Q: The target is a TfoX/Sxy family protein from Pseudomonadota, possibly just one domain of it: MSPSAEYVEYVLELLEPIGLLRTSRFFGGVGLYFNSIQFSMMMGNSLYFVVDETTRGKYEQAGMRPFSYMTKKRRIFVRKYFELPEDILTDSEQLRLWASEAIHVAGKTKKHNT

The starting design is a 72-residue minibinder: DSERYKRLYRELRTKLYYRWKEKGFSEEKINSLLEEFDNFLAIFADDIPDDVFEVLEEQGIAREEEVLAELQ

A model of the two together, with the target as the first chain:
């Protein structure tokens, strides 16, 4: 389910201090890019940030879950995207820290050529 | 299964293209929707299960319904 235009604008205003962000629509959501690397997305009025093995734990400890989609057969999980805790979203200093971390993780993954 | 992935991708993408052409969508709108298709695939990155194409098709139909509502 696509996020509302109001939600998208709200999140973009909160993230403005990060710097130049680009958005691009995809099915059911809006992706957020920094330096042409996607680090976040909005799906159904929820905000998700990219994580890896070193950062995922604090999202899990906050009770957050990975993005998932239910097919007719099973639930598909995308473990590299976790929902951002609401109390982080509404705390500008924490939001900046968690967003910067997600950007770093996304950039680190792109630098690994295997 | 890189070759299987490429085949499924091409087949579904082509299926949606002609579906939307039959619905009367402009070439511009179809290309925009196919960009959304490609961007959705990108969120699955390196771990793309075969049944992601079921998700893509379901999401494509949902977007089609939104576009049709806008045309009304």

How does it sit?

A: All structures and binding effects here are computed, not measured, and may be mistaken. The binder's second helix lies along the target strand carrying Arg25 and Phe26. The following loop reaches target Arg74 and Ile76, and the third helix meets target Tyr69. Both helices touch Phe27, in a target loop.

Q: Binder Val55, in the third helix, rests against target Tyr69. Does V55M cost us anything in binding?

A: No cost; predicted binding holds. Methionine keeps that contact and extends to target Thr71, apparently to little benefit. The starting design remains the reference, the best so far, on which each variant is built.

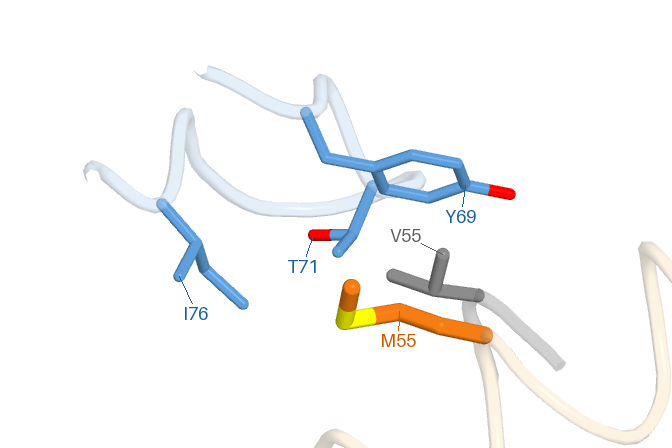
V55M near target Tyr69, Thr71 and Ile76, with the old side chain gray, the new one orange and target residues blue. Each close-up shows one of several predicted models, with close polar atoms joined by dashes; the description keeps to bonds found in a majority of the models.

Q: In the same helix, Gln59 touches target Phe27 and Tyr69 and hydrogen-bonds to the latter. Is binding diminished in the Q59A variant?

A: No, it is predicted to be enhanced. Alanine retains only the Phe27 contact, and binder Glu36 and Asn39 also give up hydrogen bonds. The contacts don't explain the gain, though a polar amide may sit poorly between aromatic rings. Q59A joins the reference.

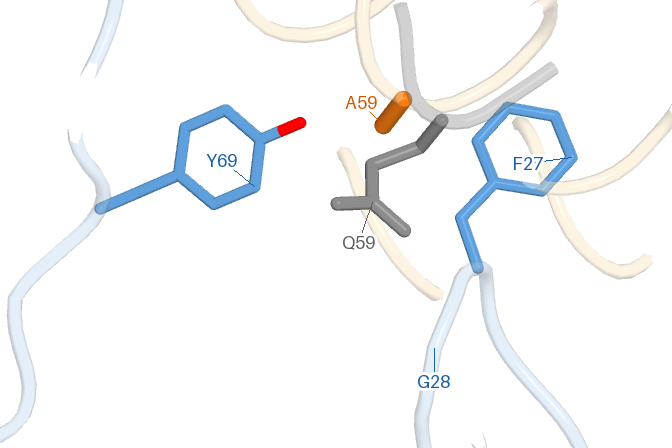
Q59A beside target Phe27, Gly28 and Tyr69.

Q: Asp51, in the binder's loop, forms a salt bridge with target Arg74. Would D51E loosen the grip?

A: No, the modelled grip stays about the same. Glutamate preserves the bridge, so the extra length probably matters little. Aspartate stays.

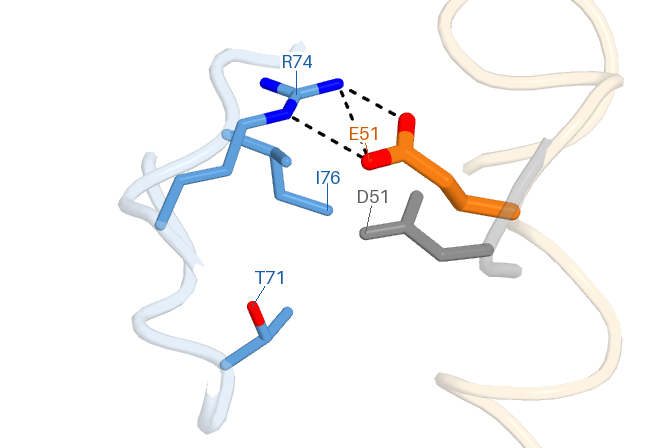
D51E with target Thr71, Arg74 and Ile76.

Q: Phe37, in the second helix, leans on target Phe27. Does F37I cost us binding?

A: Yes, a great deal of predicted binding is lost. Isoleucine still meets Phe27, but binder Phe40 leaves target Tyr69 and binder Ile43 leaves target Phe67. A side chain that branches right next to the backbone may disturb how this helix settles.

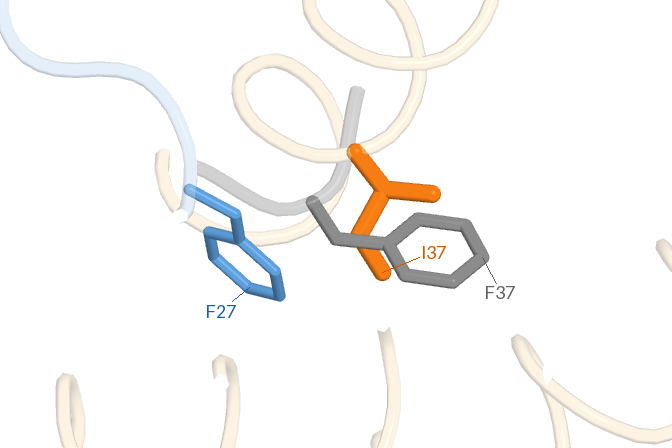
F37I next to target Phe27.

Q: Further along that helix, Asn39 touches target Phe26 and hydrogen-bonds to the backbone of target Arg25. Is binding diminished with N39L?

A: Yes, diminished in the prediction. Leucine keeps the Phe26 contact but cannot form the hydrogen bond. The target strand's backbone probably needs a polar partner here.

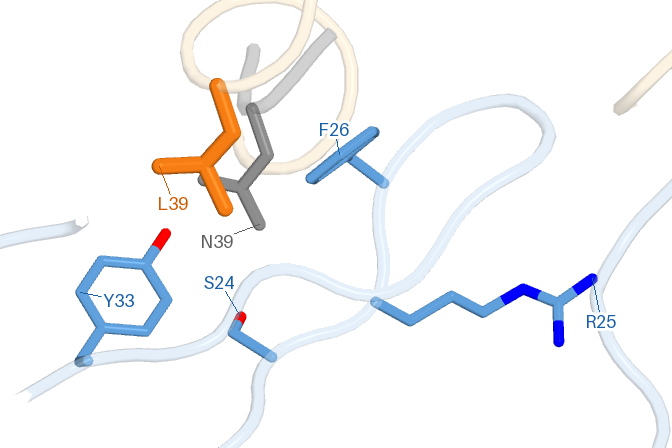
N39L alongside target Ser24, Arg25, Phe26 and Tyr33.

Q: Asp47 ends the second helix and has no consistent contact with the target. If the D47S variant were made, would it lose grip?

A: No, its grip is expected to tighten. Serine settles against target Lys80. Binder Ile43 trades target Met41 and Phe67 for Gln38 and a backbone hydrogen bond to Tyr81, while binder Phe44 gains target Phe26. A small, neutral residue may let the helix end seat better. D47S is carried forward.

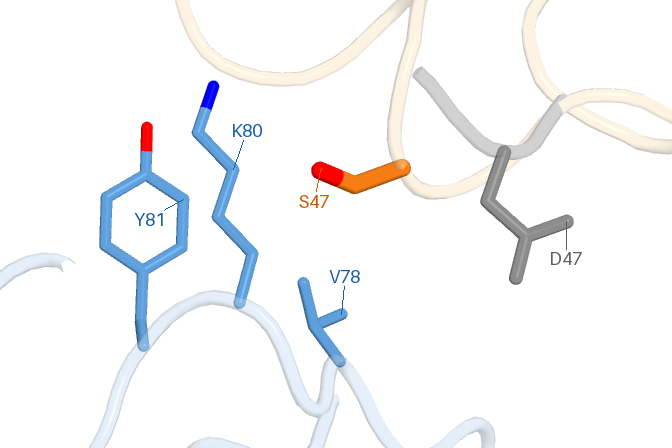
D47S near target Val78, Lys80 and Tyr81.

Q: Back to binder Phe37 and its contact with target Phe27. Is there a cost to F37G?

A: No, it gains predicted binding. Glycine only grazes Phe27, but binder Ala59 now reaches target Tyr69 and binder Glu54 forms a salt bridge with target Arg74. Glycine usually destabilizes a helix, so the gain may come from giving the surfaces room to adjust. The reference now includes F37G.

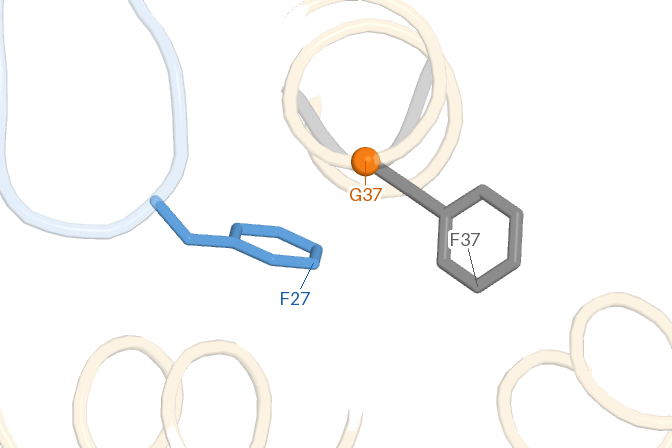
F37G opposite target Phe27.

Q: Binder Ala59 now touches target Phe27 and Tyr69, with a backbone hydrogen bond to Tyr69. Is binding diminished by A59T?

A: Yes, computed binding is diminished. Threonine touches both rings, but that hydrogen bond goes, as does the one from binder Glu58 to target Lys72. A polar, branched side chain probably suits neither the helix nor the aromatic patch.

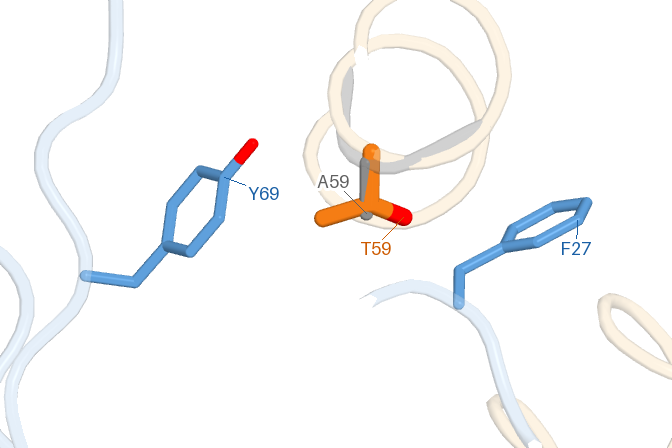
A59T with target Phe27 and Tyr69.

Q: Glu36, in the second helix, lies against target Arg25, Phe26 and Phe27. Would the E36Y variant lose grip?

A: Yes, its modelled grip loosens sharply. Tyrosine touches the same residues and even hydrogen-bonds to Arg25, but the third helix loses contacts, from Ala59 to target Tyr69 and from Glu66 to target Ser2. The ring's bulk or the missing negative charge near Arg25 could be responsible.

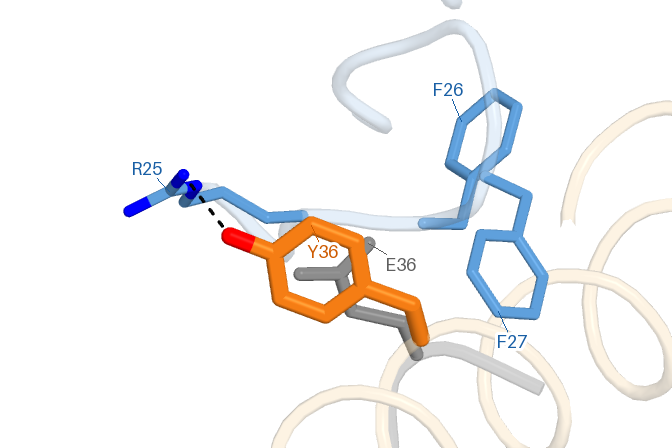
E36Y against target Arg25, Phe26 and Phe27.

Q: Phe44, also in the second helix, nestles among target Phe26, Met41, Met43, Phe67, Val78 and Tyr81. Does F44V cost us anything?

A: Yes, the predicted loss is large. The binder shifts position, and valine touches only target Tyr69 and Val78. It is probably too small to fill the hydrophobic pocket that held the ring.

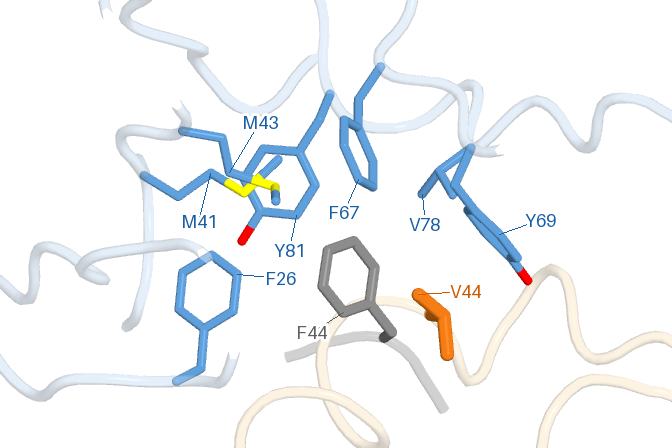
F44V amid target Phe26, Met41, Met43, Phe67, Tyr69, Val78 and Tyr81.

Q: Take binder Glu36 again, against target Arg25, Phe26 and Phe27. Is binding diminished with E36W?

A: Yes, greatly, by prediction. No reliable bound arrangement emerges, so there are no new contacts to interpret. Together with tyrosine, it suggests that a large, uncharged ring is a poor substitute for this glutamate.

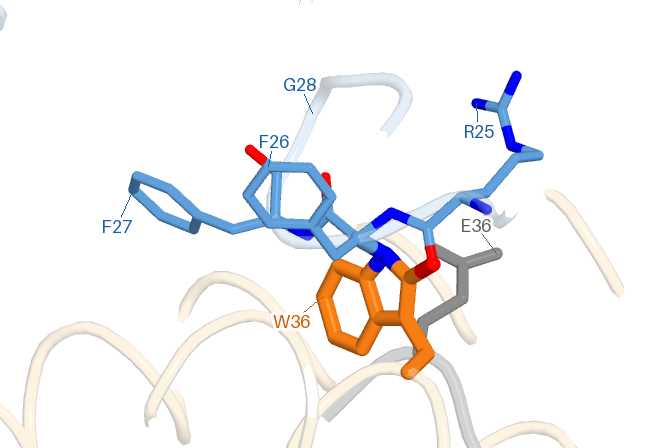
E36W by target Arg25, Phe26, Phe27 and Gly28.

Q: F44Y adds a hydroxyl to the binder ring in the pocket lined by target Phe26, Met41 and their neighbors. Would the grip loosen?

A: Yes, it is expected to loosen a great deal. Tyrosine keeps only target Val78, and binder Ile43 loses its hydrogen bond to target Tyr81. The pocket seems to have no room or polar partner for a hydroxyl, so both shape and hydrophobicity likely matter.

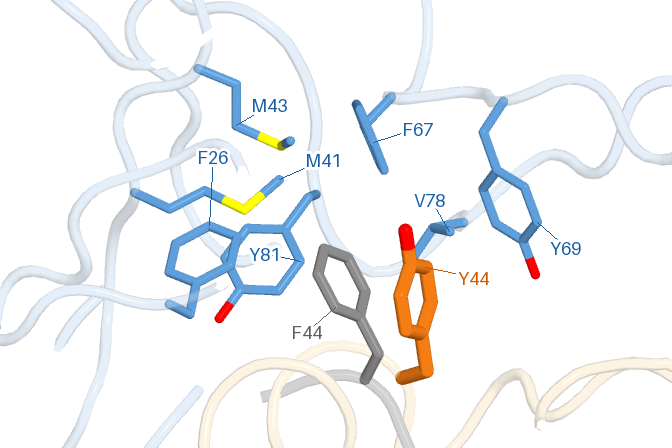
F44Y with target Phe26, Met41, Met43, Phe67, Tyr69, Val78 and Tyr81.

Q: Arg63, in the third helix, touches target Phe27 and sits near target Arg25, another positive charge. Does R63E cost us binding?

A: Yes, much of the predicted binding is lost, and the complex has no dependable placement. Charge pairing alone would have favored the swap. Perhaps arginine's long side chain against Phe27 matters more, but the cause is uncertain.

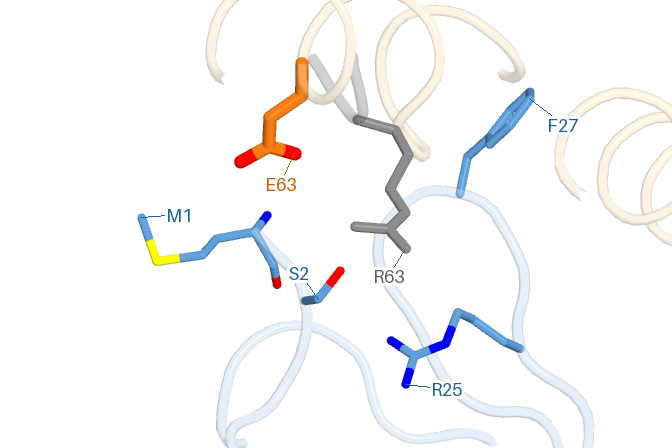
R63E laid onto the earlier design's pose, with target Met1, Ser2, Arg25 and Phe27.

Q: Gly60, in the same helix, just brushes target Phe27. Is binding diminished in the G60E variant?

A: Yes, severely diminished in the model. Glutamate presses on Phe27, while binder Trp20, from the first helix, loses that ring, and binder Ile43 and Phe44 lose interactions with target Tyr81. The added side chain probably crowds the space around Phe27 and puts a charge in nonpolar surroundings.

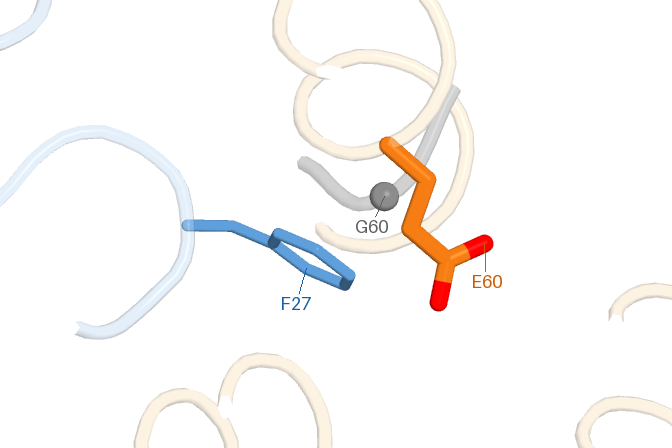
G60E beside target Phe27.

Q: Binder Asp51 pairs with target Arg74 and now touches target Ile76 too. Would D51Y lose grip?

A: No, the predicted grip is about the same. Tyrosine lies against both residues without a salt bridge. Either the ring's packing compensates or the bridge contributes little. The reference is unchanged.

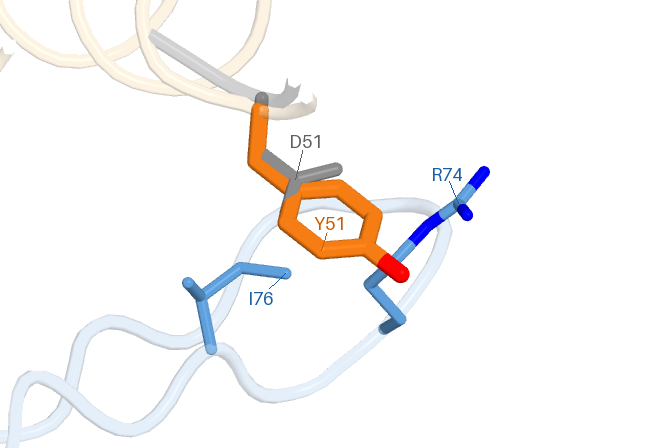
D51Y with target Arg74 and Ile76.

Q: Return to binder Ala59, which meets target Phe27 and Tyr69. Does A59F cost us anything?

A: No cost; computed binding holds. Phenylalanine touches both and adds target Met1 and Met43, but binder Ser47 leaves target Lys80 and the bridge from binder Glu54 to target Arg74 breaks. Gains and losses may cancel. Since a large ring fits, polarity explains the glutamine and threonine results better than size does. Alanine stays.

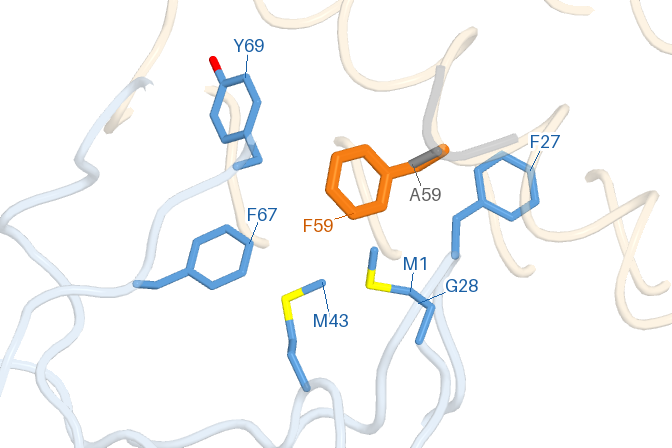
A59F among target Met1, Phe27, Gly28, Met43, Phe67 and Tyr69.

Q: Binder Gly37 hardly reaches target Phe27. Is binding diminished with G37M?

A: Yes, it is predicted to be diminished. Methionine makes fuller contact with Phe27, but binder Trp20 loses its own. Phenylalanine, isoleucine and methionine all fare worse than glycine, which suggests that bulk here interferes with how the rest of the binder surrounds that ring.

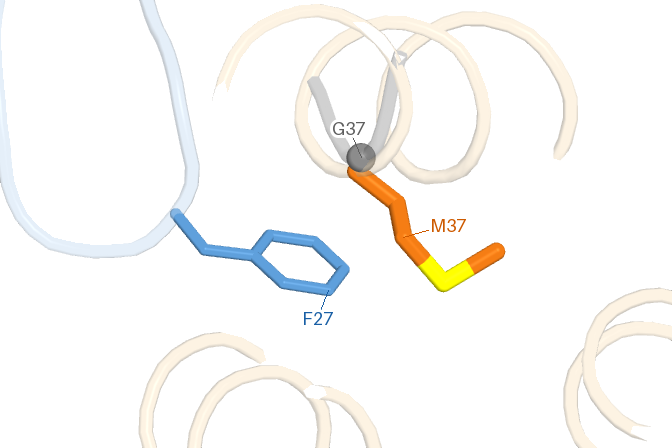
G37M next to target Phe27.

Q: Glu58, in the third helix, touches target Tyr69 and Thr71 and hydrogen-bonds to the backbone of target Lys72. Would the E58W variant lose grip?

A: Yes, its modelled grip loosens. Tryptophan keeps only Thr71, and binder Ala59 loses its backbone hydrogen bond to Tyr69. The ring probably cannot replace the carboxylate as a partner for the target's backbone.

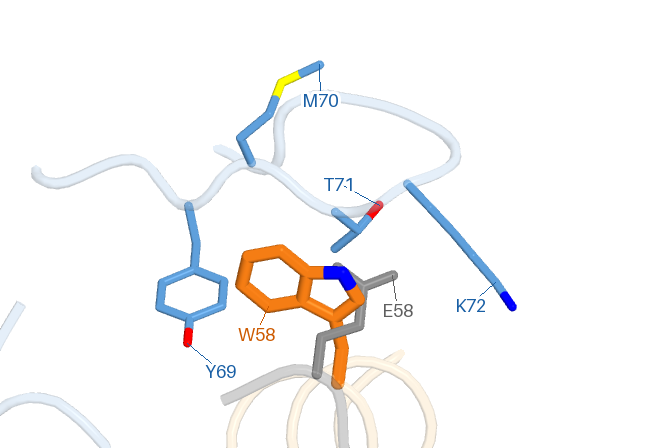
E58W near target Tyr69, Met70, Thr71 and Lys72.

Q: Which design comes out best overall?

A: The one carrying F37G+D47S+Q59A. It is predicted to bind far better than the start, with a confidently modelled interface. Its sequence is: DSERYKRLYRELRTKLYYRWKEKGFSEEKINSLLEEGDNFLAIFADSIPDDVFEVLEEAGIAREEEVLAELQ

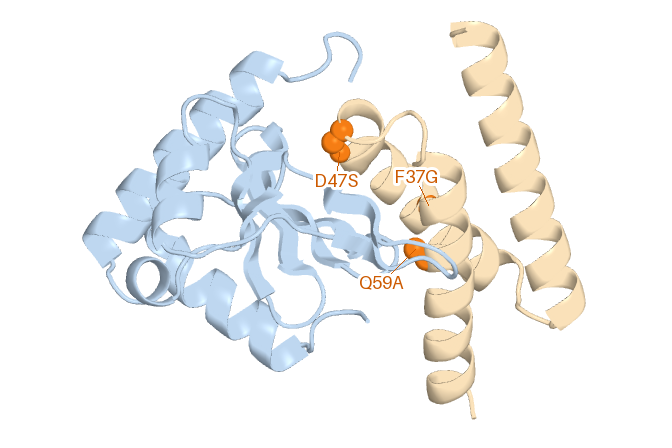
The whole final complex, with the target pale blue, the binder pale orange and side chains that differ from the start as orange spheres.

Q: What does this target want from a binder?

A: The predictions favor a hydrophobic center with well-placed polar residues around it. Binder Phe44 fills the pocket formed by target Phe26, Met41, Met43, Phe67, Val78 and Tyr81, where neither valine nor tyrosine substitutes. Target Phe27 is surrounded by binder Trp20, Glu36, Phe40, Leu56, Ala59 and Arg63, and appears to need the room left by glycines at binder positions 37 and 60.

Elsewhere on the binder, the predictions favor a nonpolar residue at 59, small or large, and serine over aspartate at 47. They favor keeping Asn39 and Glu58, which hydrogen-bond to the target's backbone. Positions 51 and 55 tolerate the swaps tried. The changes to avoid are large rings at 36 or 58, bulk at 37, and glutamate at 60 or 63, even where a new contact or an opposite charge looks attractive.